# Side-chain changes in a nanobody directed at an HPt domain-containing protein

The nanobody studied here covered a mostly helical face of an HPt domain-containing protein from a Chitinophagaceae bacterium. On this face, a patch of aromatic and other nonpolar side chains was bordered by polar and charged ones.

Target sequence: MSYNFNPRIDRDFIISMYEEDYPYIAEVFSTTYNQLEPELQLLKQTYFKNDLEATRRLVHKLKPAYGFVGLKEIEALCQDFENRCQTATTTSDLSASFHALMPALEEGCDIIKQEIEKLTAYKP

Starting nanobody: QVQLQESGGGLVQAGGSLRLSCAASGRTSSIKFMGWFRQAPGKEREFVAAIHWKSGYSYDADSVKGRFAISRDNAKNTVYLQMNSLKPEDTAVYYCAASDKPFRNLFGLEYAYWGQGTQVTVSS

A model of the two together, with the target as the first chain:
Amino acid sequence: MSYNFNPRIDRDFIISMYEEDYPYIAEVFSTTYNQLEPELQLLKQTYFKNDLEATRRLVHKLKPAYGFVGLKEIEALCQDFENRCQTATTTSDLSASFHALMPALEEGCDIIKQEIEKLTAYKP
Amino acid sequence: QVQLQESGGGLVQAGGSLRLSCAASGRTSSIKFMGWFRQAPGKEREFVAAIHWKSGYSYDADSVKGRFAISRDNAKNTVYLQMNSLKPEDTAVYYCAASDKPFRNLFGLEYAYWGQGTQVTVSS
């Protein structure tokens, strides 16, 4: 029986990256989770301080973190937000995009956390 | 042992393009990631771009987004860095690196193997 990832996670991508080394996959997910939590808090602070360039740089940095764990829809939302930053003059131009992005990023962290628990409990 | 040899550096005017190549030899089956770093005189070495060898998943530093593209040719054990819209601040020695270890942080991989470097000079 193969391991069943959360359906939001791109299984084929995970296997192409890490094969079926589930202890290693658990390590990747744990490392990613621990680095994302403080970065999301900084992103909120930076956005609400109206620092558009720092906000964009943070989202650029977060994008591959979600990619490494196969959350491709969230990675794509990061890319879309980053693209919108290039034509924005203030953070208010981005209000709809940010308020869609931020909950998706937080949900992604919850998905990663739950997956770590499943990976840690998995006995092949 | 993995050996890395860069080529393609040189002098180019601002706005111009260069393509760097890095050929890997030796125990190349152990390679997980290949990447490019750069170091300007008196500055710390900085990450430019990396690619996962098997899957082709890639990511880059904010400073080169939209201008540089990393790619690979697995049959030739070669990674490329296409550099477009070059600026004087891109002037540096560019190093190829390879890692046989997993992701350790958002942009940090432990790279065990390094090339000798190739000089890129962008004149105004």

All structures and outcomes described here were computed predictions, and none was measured experimentally. Residues are numbered sequentially along each chain, without an antibody numbering scheme. Every change was made in the binder, and each round was compared with the template, the best design up to that point.

## Round 1: K54I+Y57H+P102S+F103E

In CDR2, K54 formed a salt bridge with target E19, while Y57 lay against target F13, G67 and F68 and hydrogen-bonded to E75. In CDR3, P102 touched target Y24, and F103 touched target F68. The predicted verdict on replacing all four was greatly reduced binding. The variant could not be placed reliably on the target. Losing a salt bridge and nonpolar surface together may have been responsible, but no single change could be blamed.

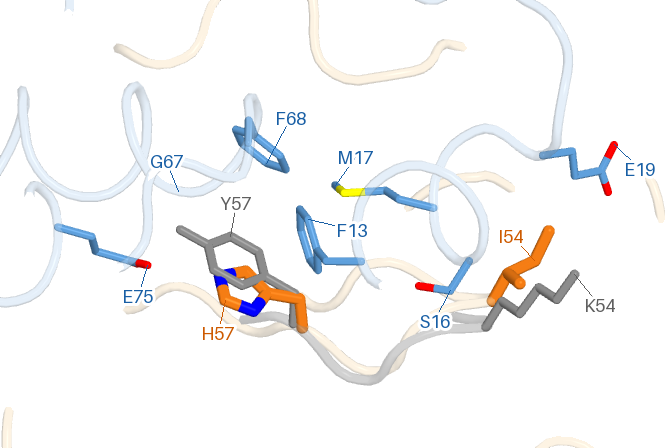
Y57H and K54I, with old side chains in gray, new ones in orange, and target residues including F13, E19, F68 and E75 in blue. Dashes in these pictures mark polar contacts in a single prediction; a bond that most other predictions lack is treated as absent in the text.

## Round 2: N105D

N105 in CDR3 only grazed target T31 and Q35. The N105D variant showed essentially unchanged predicted binding and was not kept. The aspartate rested against target Q35, and binder F103 gained contact with target V28. The similar size of the two side chains probably made the exchange easy to accommodate.

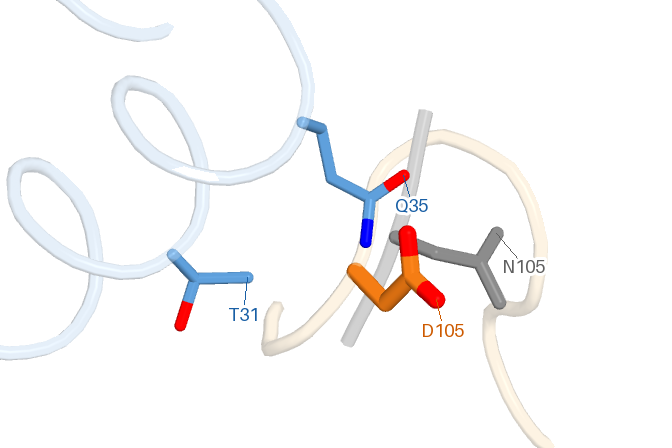
N105D beside target T31 and Q35.

## Round 3: F103P

F103 in CDR3 lay against target F68. A proline in its place was predicted to favor binding, and the variant became the template. P103 still touched target F68, binder P102 shifted its packing from target Y24 to Y18 and F68, and binder K101 reached target Y24. Proline restricts the backbone, so two in succession may have shaped the loop to suit this aromatic patch.

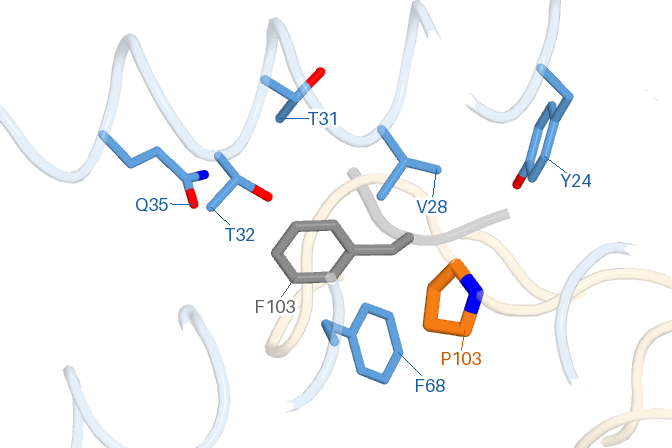
F103P with target Y24, V28, T31 and F68.

## Round 4: F33L+R104W+N105Y+L106F

F33 in CDR1 touched target M17 and F68. In CDR3, R104 lay on target Y24 and paired with E27, N105 hydrogen-bonded to target Q35, and L106 covered target P64, A65 and F68. The computed verdict on the combination was sharply reduced binding.

L33 made no stable contact, and F106 retained only target F68. W104 touched target E27 and T31 without a salt bridge, and Y105 touched target T31 and Q35. The added aromatic bulk apparently did not compensate for the lost packing and polar bonds.

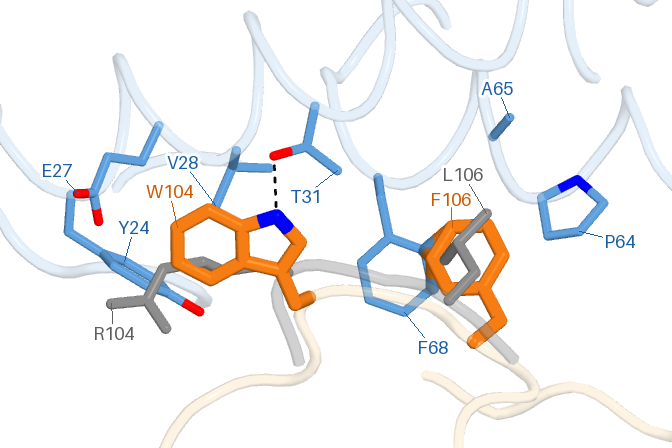
R104W and L106F with target Y24, E27, T31, P64 and F68.

## Round 5: P103V+R104Q+N105H+F107E

Within CDR3, P103 contacted target F68, R104 target Y24 and E27, N105 target Q35, and F107 target K61. The variant showed much poorer predicted binding. H105 preserved the hydrogen bond, but V103 scarcely reached target F68, and Q104 touched target T31 with no salt bridge. E107 found no stable partner, despite the positive charge on target K61. Weaker packing and the lost charge pair were plausible joint causes.

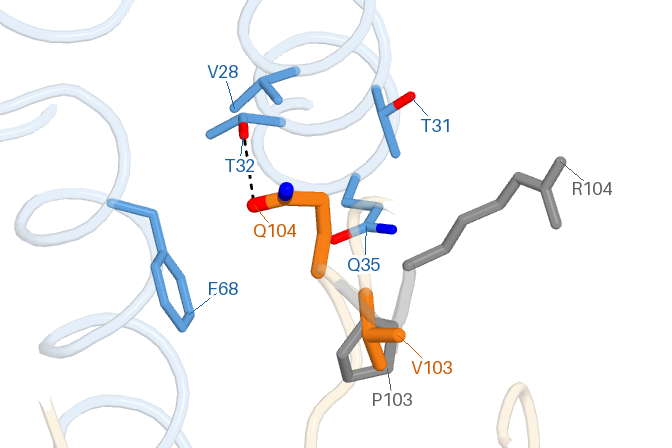
R104Q and P103V near target T31, Q35 and F68, with the old binder laid onto the new pose.

## Round 6: Y57D+P103S+N105L+E110D

Y57 in CDR2 contacted target F13, G67 and E75. In CDR3, P103 met target F68, N105 bonded to target Q35, and E110 brushed target Y24. Together, the changes were predicted to disfavor binding strongly, and no dependable pose emerged. An aspartate near target E75 could have been repelled, although that change was not tested alone.

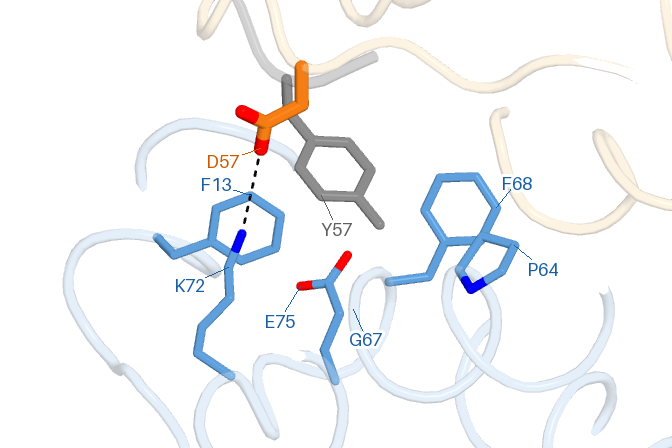
Y57D with target F13, G67, F68 and E75.

## Round 7: K101R

K101 in CDR3 formed a salt bridge with target D21 and lay against Y24. The predicted verdict on K101R was about the same binding, and the template stood. Arginine kept the contact with target Y24, though the salt bridge was absent from this model. Either long, positively charged side chain seemed adequate.

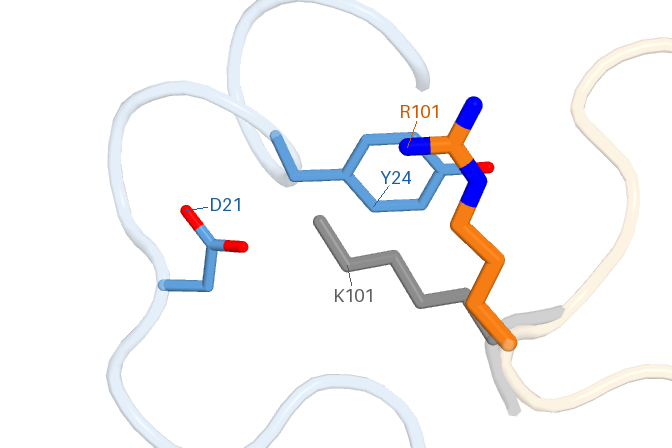
K101R beside target D21 and Y24.

## Round 8: K54S+K101R+N105D+F107W

K54 in CDR2 now only grazed target S16. In CDR3, K101 engaged target D21 and Y24, N105 bonded to target Q35, and F107 rested on target K61. The variant showed better predicted binding, and all four changes entered the template.

S54 had no stable contact, R101 and D105 kept their predecessors' interactions, and W107 spanned target K61 and P64. Binder R104 gained a backbone hydrogen bond to target Y24, although some packing was lost elsewhere. Because K101R and N105D had each been neutral alone, the broader tryptophan ring was a plausible contributor, but its effect could not be separated from that of K54S or of the combination.

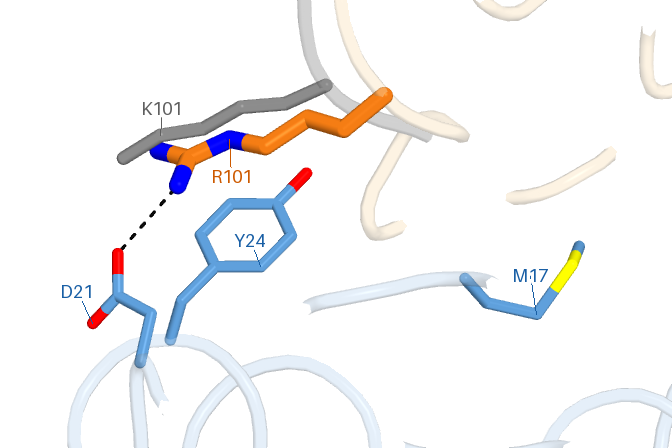
K101R with target M17, D21 and Y24.

## Round 9: L106P

L106 in CDR3 sat against target P64 and F68. L106P was predicted to favor binding and was carried forward. Proline kept both contacts, binder P103 regained target F68, and binder W107 added a hydrogen bond to the backbone of target K61. Framework residue D60 lost a hydrogen bond to target H60. A stiffer loop may have positioned the neighboring residues more favorably.

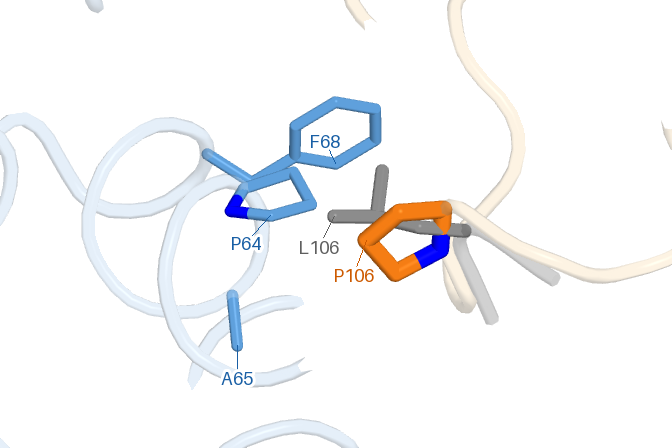
L106P with target P64, A65 and F68.

## Round 10: H52Y

H52 in CDR2 touched target S16 and M17 and hydrogen-bonded to the S16 backbone. The computed verdict on H52Y was reduced binding. Tyrosine reached target F13, M17 and F68 but lacked that bond, and binder Y57 lost its contacts with target F13 and F68. The larger ring probably competed for surface that its neighbor had already covered.

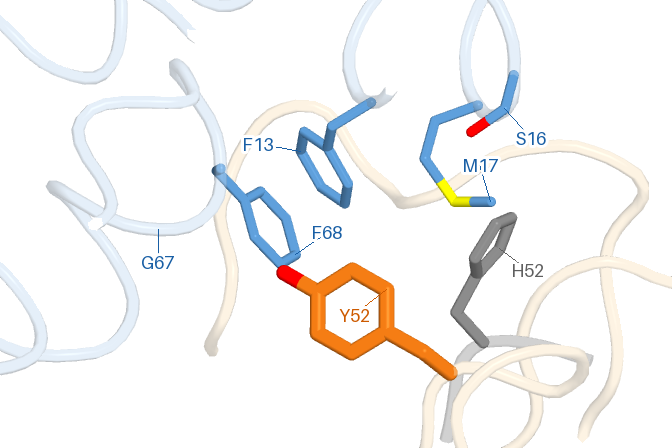
H52Y with target F13, S16, M17 and F68.

## Round 11: K32S

K32 in CDR1 formed a salt bridge with target E19. The K32S variant showed little difference in predicted binding and was not adopted. Serine merely brushed target M17, and binder P102 and R104 lost some contacts. The salt bridge apparently contributed little, as is common for charge pairs exposed to water.

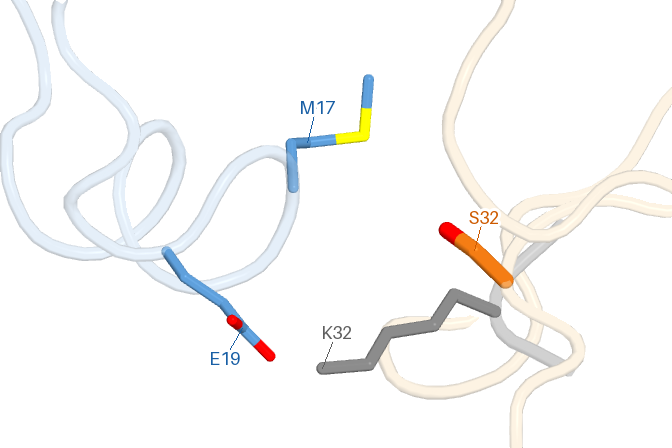
K32S beside target M17 and E19.

## Round 12: P102R

P102 in CDR3 nestled against target M17, Y18 and F68, and its backbone hydrogen-bonded to target Y24. Arginine here was predicted to disfavor binding. It touched target Y18 and Y24 and formed a salt bridge with D21, but did not keep the contacts with target M17 and F68. Binder H52 also lost its bond to target S16. A compact, rigid residue seemed to suit this nonpolar site better than an added charge pair.

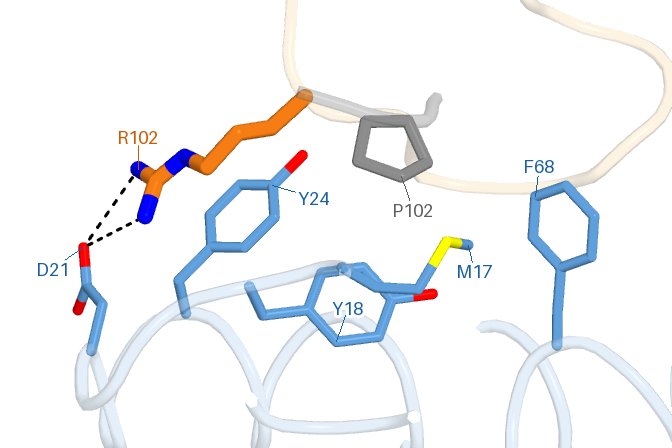
P102R with target M17, Y18, D21, Y24 and F68.

## Round 13: Y59L

Y59 in CDR2 lay across target P64 and F68. The predicted verdict on Y59L was greatly reduced binding. Leucine retained only target P64, and binder D105 lost its hydrogen bond to target Q35. So large an effect from one change suggested that the reach and flat face of the aromatic ring mattered.

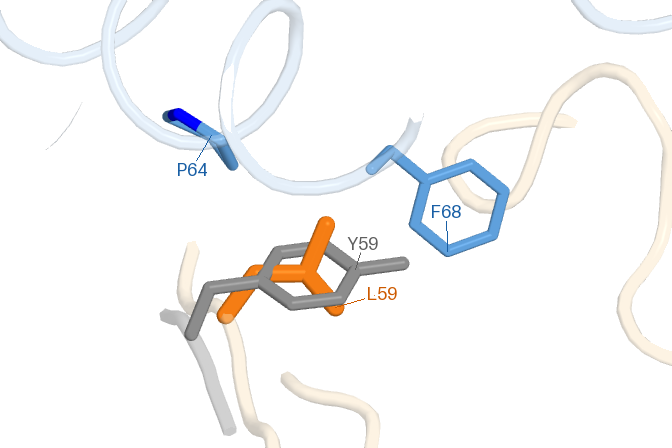
Y59L beside target P64 and F68.

## Round 14: D105Y

D105 in CDR3 hydrogen-bonded to target Q35. The D105Y variant showed roughly unchanged binding in the model, so aspartate stayed. Tyrosine spread over target T31, T32, Q35 and A65, while binder R104 lost contact with target T31. The extra packing may simply have offset the lost interactions.

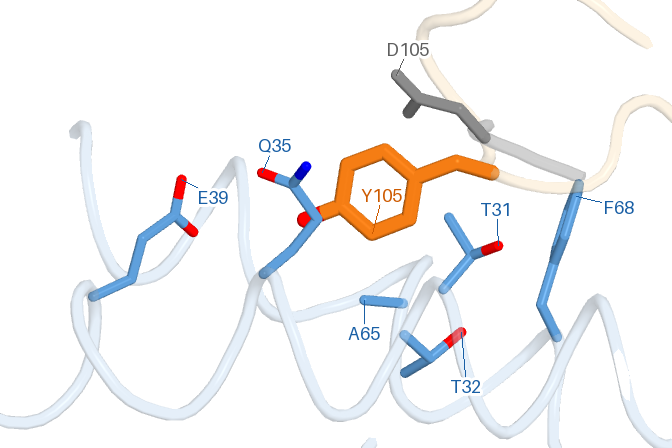
D105Y with target T31, T32, Q35 and A65.

## Round 15: S55K

S55 in CDR2 made only glancing contact with target F13. S55K was predicted to disfavor binding severely. No reliable pose was obtained, so the contacts could not explain the result. One possibility was that a long, charged side chain did not fit so near the target's nonpolar surface.

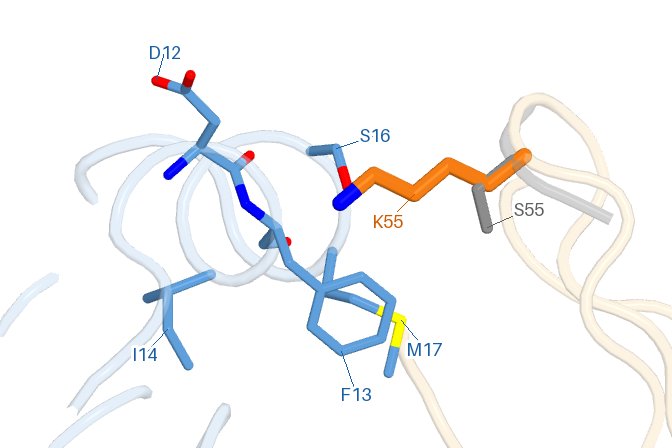
S55K near target F13, S16 and M17, with the variant laid onto the earlier design's pose.

## Round 16: R101T+P106L+W107Q+E110V

In CDR3, R101 engaged target D21 and Y24, P106 target P64 and F68, and W107 target K61 and P64, while E110 skimmed target Y24. The computed verdict on the four changes was much weaker binding.

T101 and V110 made no stable contact, Q107 barely reached target Q35, and L106 kept the proline's partners. Leucine had already fared worse than proline at this position, and the contacts lost at binder positions 101 and 107 probably added to the cost.

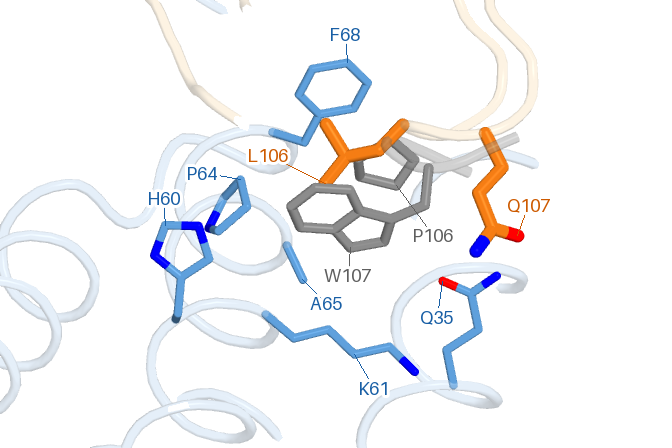
P106L and W107Q with target Q35, K61, P64 and F68.

## Round 17: F33I+P103S+R104Y+P106Y

F33 in CDR1 and P103 and P106 in CDR3 all touched target F68, with P106 also meeting target P64. Binder R104 ran along target Y24, V28 and T31 and paired with E27. The variant showed far poorer predicted binding.

I33 kept its contact, but CDR3 was rearranged. S103 moved to target T31, Y104 to target K61, P64, A65 and F68, and Y106 to target K61. Removing two prolines while adding two large rings may have undone the loop's fit.

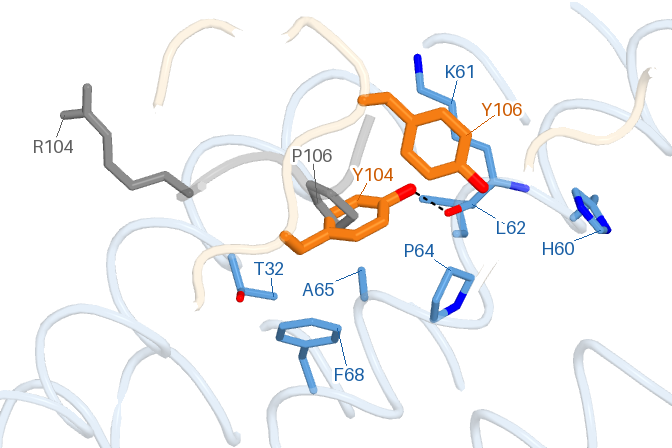
R104Y and P106Y near target K61, P64, A65 and F68, with the old binder laid onto the new pose.

## Round 18: R101G

R101 in CDR3 paired with target D21 and rested on Y24. Glycine at this position was predicted to disfavor binding, and arginine was retained. G101 had no stable contact, and binder P102 lost target F68. Both the missing side chain and a more flexible backbone could have contributed.

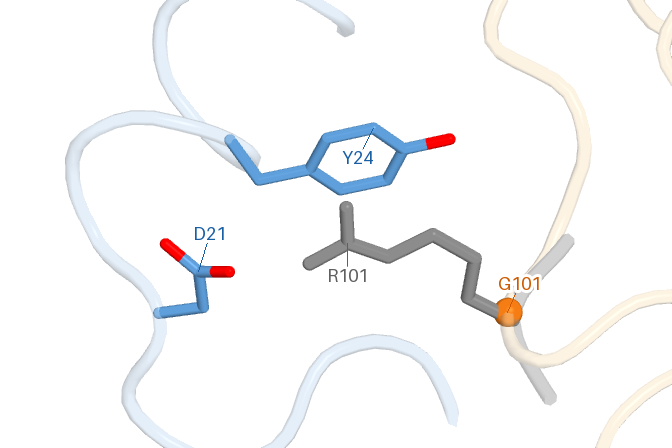
R101G beside target D21 and Y24.

## K54S+K101R+F103P+N105D+L106P+F107W

The best design combined the changes from rounds 3, 8 and 9. Its predicted binding was far better than that of the starting nanobody, and its interface was modelled with confidence.

Final nanobody: QVQLQESGGGLVQAGGSLRLSCAASGRTSSIKFMGWFRQAPGKEREFVAAIHWSSGYSYDADSVKGRFAISRDNAKNTVYLQMNSLKPEDTAVYYCAASDRPPRDPWGLEYAYWGQGTQVTVSS

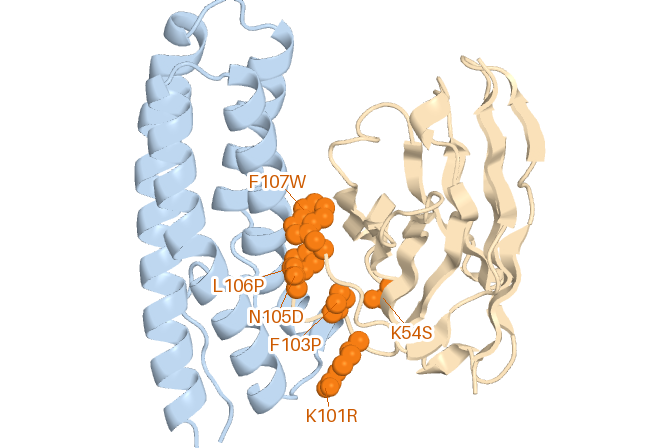
The whole final complex, with the target in pale blue, the binder in pale orange, and side chains that differ from the start as orange spheres.

The predictions favored a binder that surrounded target F68 and P64 with aromatic rings and prolines. Single changes supported tyrosine at binder position 59 and proline at 102, 103 and 106. Binder F33, Y57 and W107 completed this packing, but were only ever changed alongside other residues.

Around that core, the models favored histidine at binder position 52, bonded to the target S16 backbone, and a small residue such as serine at 55. Lysine or arginine suited binder position 101, facing target D21 and Y24. Binder R104 paired with target E27, and framework D62 and K65 with target R56 and E82 respectively, although none of these pairs was tested in isolation. Binder positions 32 and 105 tolerated the single changes tried.

The predictions argued against larger residues at binder positions 52 and 55, loss of the ring at 59, removal of the side chain at 101, and a long charged residue at 102. Extra contacts or a new salt bridge did not by themselves improve predicted binding, whereas both single changes that did improve it placed a proline against target F68.